How does a small protein hold on to a surface with few charges to pair with? This site, on an SDR family oxidoreductase, offers mostly nonpolar side chains and the hydrogen-bonding backbone of a strand. The binder is a 64-residue miniprotein. All structures here are computed, and each effect comes from comparing modelled interfaces, with nothing measured.

Target sequence: MAGLVWAIGSILLKPLARLSVSDFQDTYHTNVIGAALAAQAAQQPLKAGKGSMVFFSSVAATQGFTNHAAISAAKAAVEGLSKALAAELAPDVRVNVIAPSLSQSKMAEPLLMNEAMAKGLAQMHPLGRLGQPSDFAGLVSLLLDPEKSGWITGAVIAVDGGRGALAVNGRGR

Starting binder sequence: MKDRVFIVTNDYVEDLLDGKPPRYGTVNGKKAIFAFEDPDDPDKAYVLIKGRLEKVKLSEIKFE

Folding the sequences together gives this model.
């Protein structure tokens, strides 16, 4: 096995007052338990193939947003899990994380169907747009290539149009 | 299996998946997304069912 990419998403946006125990459990299971079990199954074949892992977290793992309590907790746990695995599987298997912001995808489509809302969300990014799948594909390929990223492990790399780190004239954060 | 990259996703991402969609199917009438073959058992695979990673027999997967 030359690589494992964990690109699982969940969109659960609820006020804290409306979150149930099952909301937290289901979000954690899908995002965190799934990642851990996939890594557990893949660790030996990745060692044999000198492969690496790439996990997807979120800008919401480190930036606070309203109505994100369940998903933010789960995505922060993915980052913690990934660092623990990077430490445990070194030097044989590298483990890295991509932390995206809101991007055009089938899962985000219902949120983005309102054109005014989509434009407003895009303007919250310093780079003035939502993400595209092509914004991540090159970095995924780089992180899976030991000749190009063989010195990169335990990293959490923001690919978020600057949203998590920058405030620019009403853009970002 | 040695030279293969496995991309586990519940969302279609053409550029990320090298132009290939996720492998959809059913297992015992439940919607499933294929993740990867079981490295320890050639007759089994991991699939996503209702957002949970489960190990199933390859023969039980009806691919779409």
């Amino acid at each position: 096995m030359a690589g494992l990419v964990w690109a699982i998403g969940s969109i659960l946006l609820k006020p804290l007052a409306r979150l149930s125990v099952s909301d937290f459990q289901d979000t954690y299971h899908t995002n965190v338990i799934g990642a851990a079990l996939a890594a557990q199954a893949a660790q030996q074949p990745l060692k044999a193939g000198k492969g690496s892992m790439v996990f997807f977290s979120s800008v919401a793992a480190t930036q606070g947003f309203t109505n994100h309590a369940a998903i933010s907790a789960a995505k922060a746990a993915v980052e913690g899990l990934s660092k623990a695995l990077a430490a445990e599987l070194a030097p044989d298997v590298r483990v890295n994380v991509i932390a995206p912001s809101l991007s055009q995808s089938k899962m985000a489509e219902p949120l983005l169907m309102n054109e005014a809302m989509a434009k407003g969300l895009a303007q919250m990014h310093p780079l003035g747009r939502l993400g595209q799948p092509s914004d991540f594909a090159g970095l995924v390929s780089l992180l899976l290539d030991p000749e190009k990223s063989g010195w990169i492990t335990g990293a959490v790399i923001a690919v978020d149009g600057g949203r998590g780190a920058l405030a620019v004239n009403g853009r970002g954060r | 299996m040695k030279d293969r990259v496995f991309i586990v996703t519940n969302d279609y991402v053409e550029d990320l998946l090298d132009g290939k969609p996720p492998r959809y199917g059913t297992v015992n009438g439940k919607k499933a997304i294929f993740a990867f073959e079981d490295p320890d058992d050639p007759d089994k695979a991991y699939v996503l069912i209702k957002g949970r990673l489960e190990k199933v027999k390859l023969s039980e997967i009806k691919f779409e």

At the start, the binder's first strand pairs with the target strand running from Gly3 to Ala7, while its other strands and loops lie against nearby helices. Each mutant is built from the current lead, the best design so far, and compared with it.

What happens on changing valine 5 to glutamate, where the binder's first strand meets target Ala2, Gly3 and Leu144? Predicted affinity falls, and the edit is dropped. The model cannot place this mutant reliably, perhaps because a carboxylate is costly to bury among nonpolar neighbours.

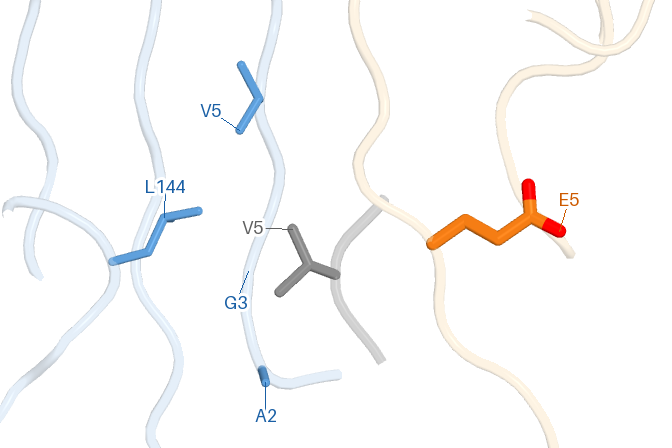
Valine 5 to glutamate near target Ala2, Gly3 and Leu144, overlaid on the earlier pose, with the old side chain gray, the new one orange and target residues blue. In every panel, a dashed line is a polar contact in that particular model; some don't hold up in repeat predictions, and the text doesn't count them.

Arg52, on the binder's fifth strand, forms a salt bridge with target Asp26 and leans on His29. What does arginine 52 to asparagine do? Predicted affinity hardly moves, so arginine stays. Asparagine hydrogen-bonds to target His29, which may offset the lost bridge.

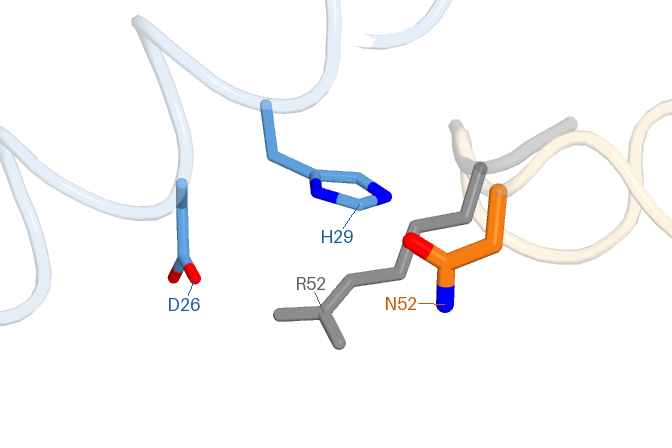
Arginine 52 to asparagine beside target Asp26 and His29.

Binder Leu16, in a loop, touches target Val140, and Leu53, on the fifth strand, touches target Leu37 and Ala38. How does leucine 16 to glutamate fare alongside leucine 53 to alanine? The pair is expected to hurt and is discarded. No dependable pose emerges. Both edits give up nonpolar surface, so either could be responsible.

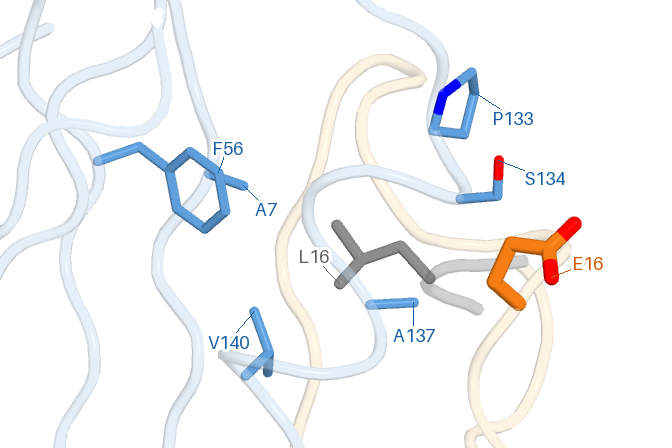
Leucine 16 to glutamate near target Phe56, Ala137 and Val140.

What about arginine 4 to lysine with valine 13 to isoleucine? These binder loop residues respectively bond through the backbone to target Ala2 and Gly3 and graze target Pro133. Predicted affinity holds level, and neither edit is kept. Lysine retains the backbone bonds, which need no particular side chain, while isoleucine finds no lasting contact.

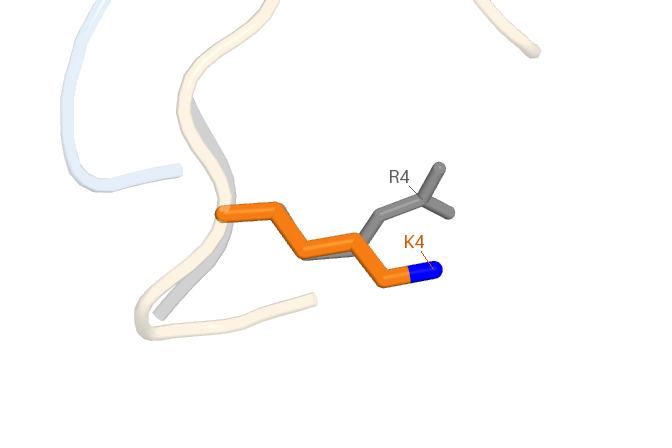
Arginine 4 to lysine, with no target residue near enough to draw.

How does leucine 16 to phenylalanine, on its own, affect the binder loop that rests on target Val140? Predicted affinity drops, so leucine remains. The binding arrangement becomes uncertain. Since both side chains are hydrophobic, the ring's size or flat shape is the likelier problem.

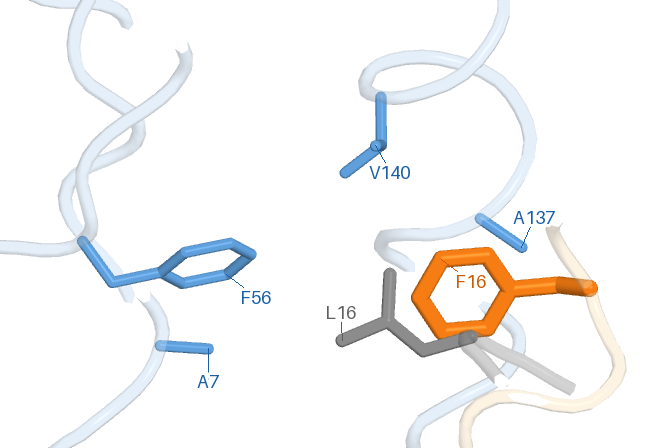
Leucine 16 to phenylalanine near target Phe56, Ala137 and Val140.

On the binder's third and fourth strands, Phe36 covers target Leu4, Ala38 and Ala41, and Leu48 meets target Ile8. What follows from phenylalanine 36 to tyrosine plus leucine 48 to methionine? Together they are expected to hurt, and both are set aside. The model settles on no clear pose, and this mutant cannot separate the added hydroxyl from the more flexible chain.

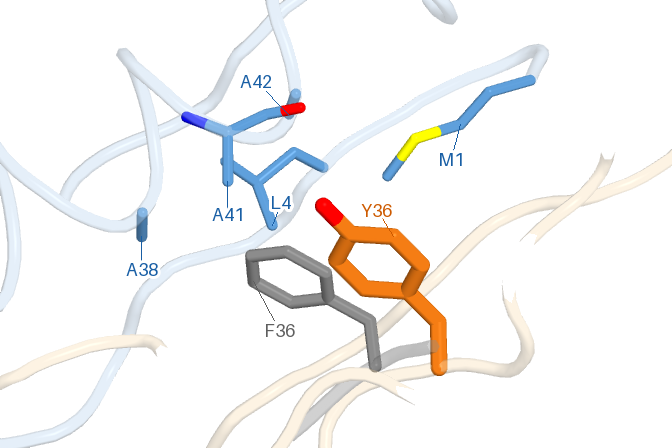
Phenylalanine 36 to tyrosine near target Leu4, Ala38 and Ala41.

Suppose the edits are leucine 16 to isoleucine, against target Val140, and tyrosine 46 to histidine, on the binder's fourth strand against target Ala41. Which way does the design move? Predicted affinity is essentially unchanged, and the current lead stands. Isoleucine shifts to target Ala137, and histidine only brushes Ala41. A branched chain of leucine's size seems acceptable at position 16.

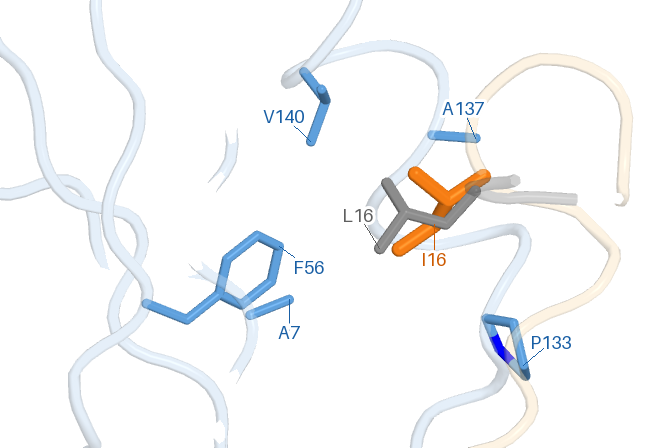
Leucine 16 to isoleucine near target Pro133, Ala137 and Val140.

Binder Leu53 lies against a target helix at Leu37 and Ala38. What comes of leucine 53 to phenylalanine? Predicted affinity rises, and this mutant becomes the current lead. The ring keeps those partners and also reaches target Trp6. Filling the space between the target's helix and strand probably outweighs the backbone bonds lost at binder Lys2.

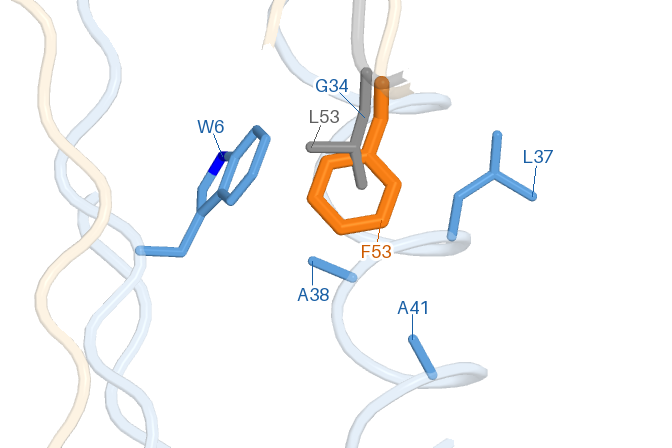
Leucine 53 to phenylalanine among target Trp6, Leu37 and Ala38.

What if the binder's first strand takes valine 5 to phenylalanine and valine 8 to serine? The former sits by target Ala2, Gly3 and Leu144, while the latter bonds to the target strand and touches Trp6 and Ile8. Predicted affinity falls sharply, and both valines stay. With no trustworthy pose, crowding at position 5 and lost nonpolar contact at position 8 are both plausible causes.

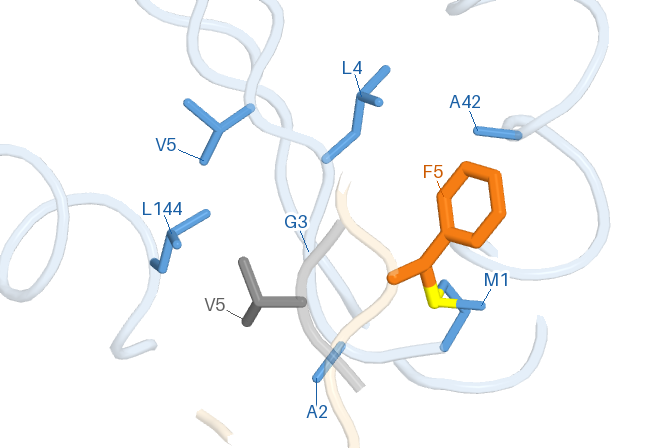
Valine 5 to phenylalanine near target Ala2, Gly3 and Leu144.

In the current lead, binder Phe36 touches target Met1, Leu4 and Ala41. What does phenylalanine 36 to tyrosine do by itself? It is expected to hurt badly and is rejected. The complex is no longer modelled with confidence. A single hydroxyl is the only difference, so this nonpolar patch probably lacks either room or a hydrogen-bond partner for it.

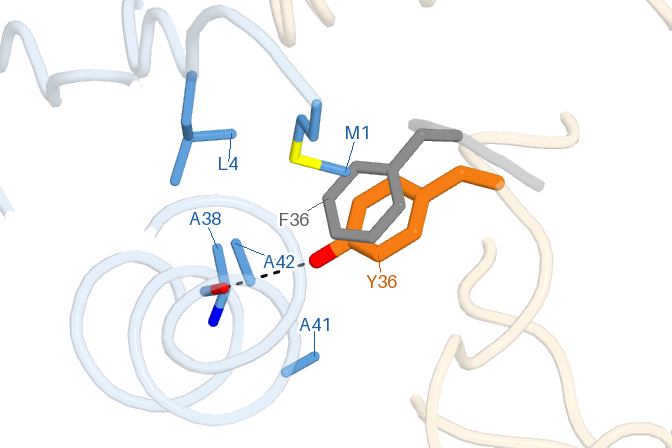
Phenylalanine 36 to tyrosine near target Met1, Leu4 and Ala41.

Binder Asp3, in a loop, skims target Met1, Ala2 and Gly49, while Phe6 rests on target Met1 and bonds through its backbone to Gly3 and Val5. How do aspartate 3 to asparagine and phenylalanine 6 to tyrosine work together? They are expected to help, and both enter the current lead. Asparagine hydrogen-bonds to the backbone of target Met1 and Ala2, and tyrosine preserves the old contacts. An amide can donate hydrogen bonds where a carboxylate cannot, an appealing explanation, although neither edit is isolated.

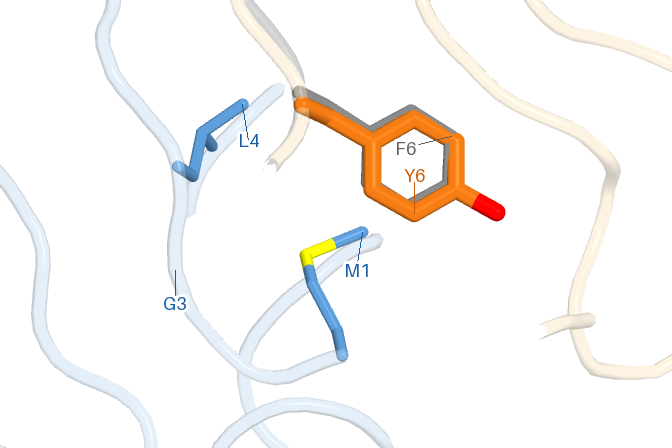
Phenylalanine 6 to tyrosine beside target Met1, Gly3 and Leu4.

Binder Glu14 has no regular target partner, and nearby Leu16 now touches target Ala137 and Val140. What is the effect of glutamate 14 to tryptophan with leucine 16 to tyrosine? Predicted affinity plunges, and neither is retained. The pose is unresolved. A ring at position 16 may again fit poorly, though tryptophan could share the blame.

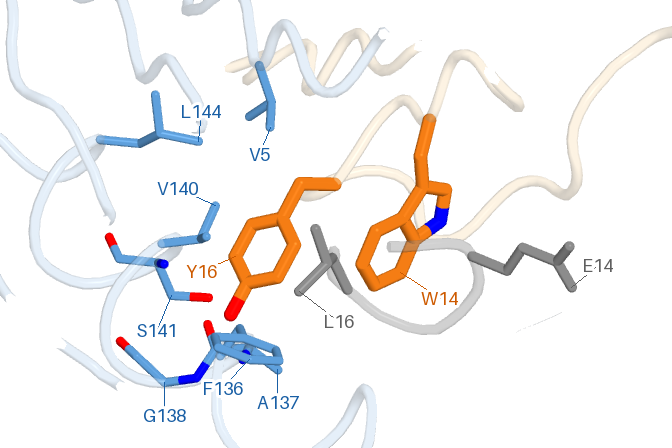
Leucine 16 to tyrosine and glutamate 14 to tryptophan, overlaid on the earlier pose near target Ala137, Val140 and Ser141.

What results from asparagine 3 to aspartate, where the binder bonds to target Met1 and Ala2, combined with valine 5 to isoleucine, beside target Ala2, Gly3 and Leu144? The expected harm is large, so the current lead stays. Isoleucine keeps valine's partners, but aspartate loses the hydrogen bonds, and contacts with target Pro45 and Ala38 slip elsewhere. This points toward the amide's importance without clearing isoleucine.

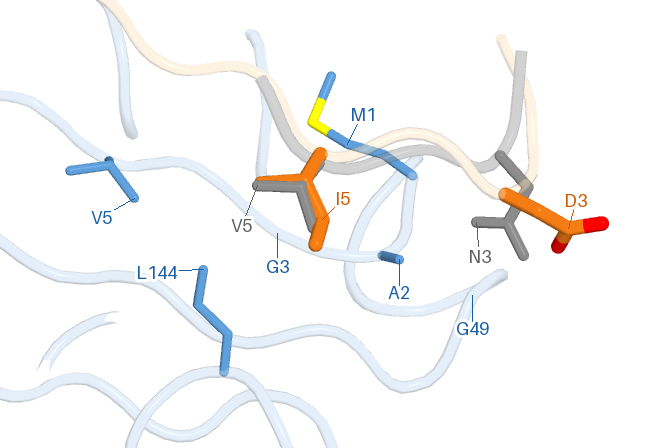
Valine 5 to isoleucine and asparagine 3 to aspartate near target Met1, Ala2, Gly3 and Leu144.

And asparagine 3 to isoleucine with valine 8 to phenylalanine? These binder positions serve the backbone of target Met1 and Ala2 and the target strand around Trp6 and Ile8, respectively. Predicted affinity falls steeply, and the mutant is abandoned. Its placement is unreliable. Isoleucine's side chain cannot hydrogen-bond, and the ring may crowd the paired strands.

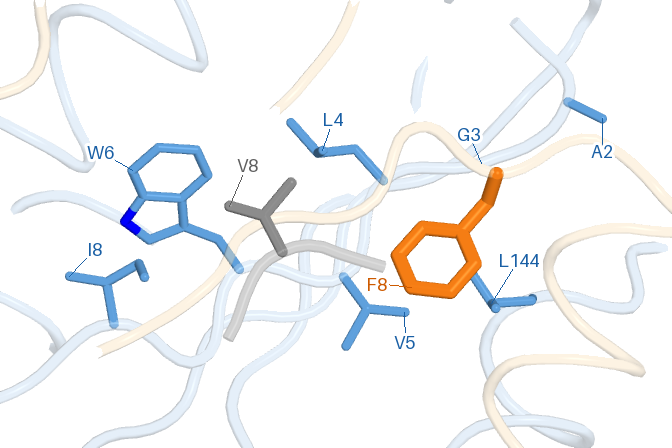
Valine 8 to phenylalanine, overlaid on the earlier pose near target Val5, Trp6 and Ile8.

Binder Val13 now touches target Ala7 and Phe56, while Lys20, also in a loop, has no consistent partner. Where do valine 13 to serine and lysine 20 to glutamate take the design? Predicted affinity goes up, and the current lead adopts both. Serine lies against target Lys106, binder Asp11 gains a backbone bond to that residue, and binder Leu16 reaches target Pro133. The loop appears to resettle. Glutamate stays clear of the target, but an indirect contribution remains possible.

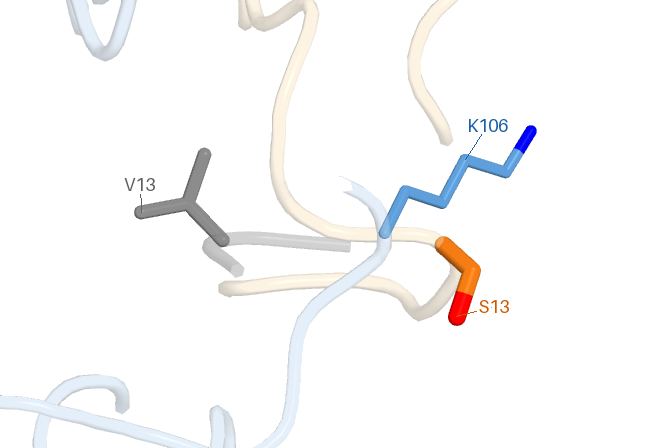
Valine 13 to serine beside target Lys106, with the old binder overlaid on the new pose.

What about proline 42 to aspartate, in a binder loop, and glutamate 54 to glutamine, on the fifth strand, where neither residue regularly meets the target? Predicted affinity stays about the same, and the edits are not kept. The replacements also remain off the interface, which probably explains the indifference.

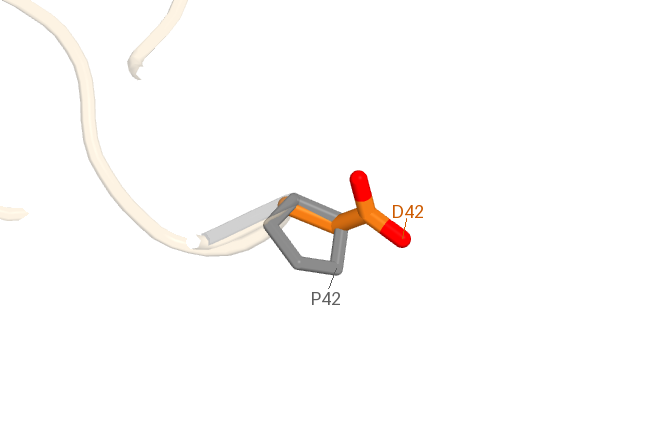
Proline 42 to aspartate, with no target residue within drawing range.

Binder Val5 still touches target Ala2, Gly3 and Leu144, and Asp11 hydrogen-bonds to target Ser105, Lys106 and Met107. How does valine 5 to arginine fare with aspartate 11 to tryptophan? There is no appreciable change in predicted affinity, so the current lead holds. Arginine still reaches target Ala2 and Leu144, perhaps using its hydrocarbon stem while its charge escapes to water. Tryptophan spreads over target Ile8, Gly9, Ile11, Ser105 and Met107, with backbone bonds to Ser105 and Lys106. A gain from one edit could be masking a loss from the other.

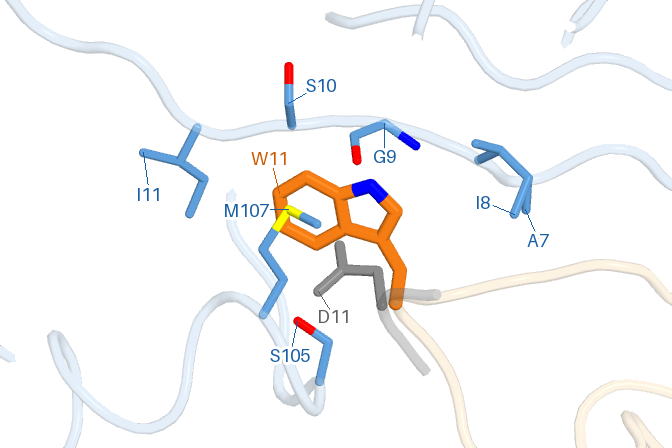
Aspartate 11 to tryptophan among target Ile8, Gly9, Ile11, Ser105 and Met107.

The best design overall carries Asn3, Tyr6, Ser13, Glu20 and Phe53. Its interface is modelled with confidence, and its predicted affinity is far above that of the start.

Final binder sequence: MKNRVYIVTNDYSEDLLDGEPPRYGTVNGKKAIFAFEDPDDPDKAYVLIKGRFEKVKLSEIKFE

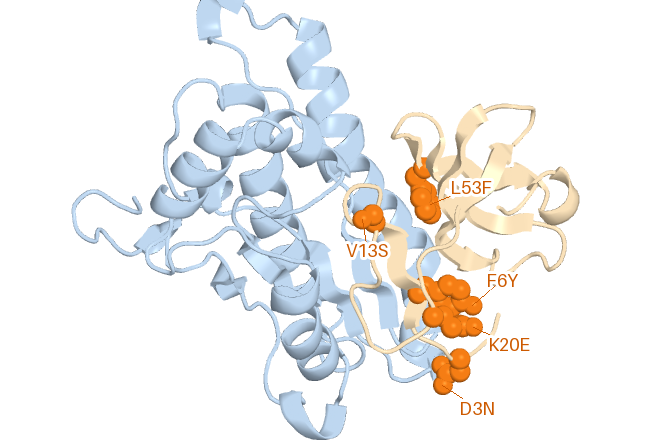
The final complex, with the target pale blue, the binder pale orange and side chains that differ from the start as orange spheres.

So what does this target want? The predictions favor a binder strand that pairs with target Gly3 to Ala7 through the backbone of Tyr6 and Val8, with valine retained at binder positions 5 and 8. At one end, they favor binder Asn3 bonding to the target's first residues. At the other, binder Asp11 holds target Ser105 to Met107, with little Ser13 alongside, although serine was only tested together with Glu20.

Around that strand, the predictions favor closely fitted nonpolar side chains: binder Phe53 between target Trp6 and the Leu37 helix, Phe36 over target Leu4 and Ala41, and leucine or isoleucine at position 16. In the final model, binder Tyr12 and Leu17 also cover target Phe56, Phe136 and Val140, though neither was varied. Binder positions 4, 42, 52 and 54 accept the substitutions tried.

The clearest things to avoid are a hydroxyl on binder ring 36, an aromatic ring at 16 and glutamate at 5. Replacing Asn3 or Val8 also looks risky, on evidence from paired edits only. Extra bulk is expected to help where it can reach a new nonpolar partner, as at position 53, but it cannot be counted on elsewhere.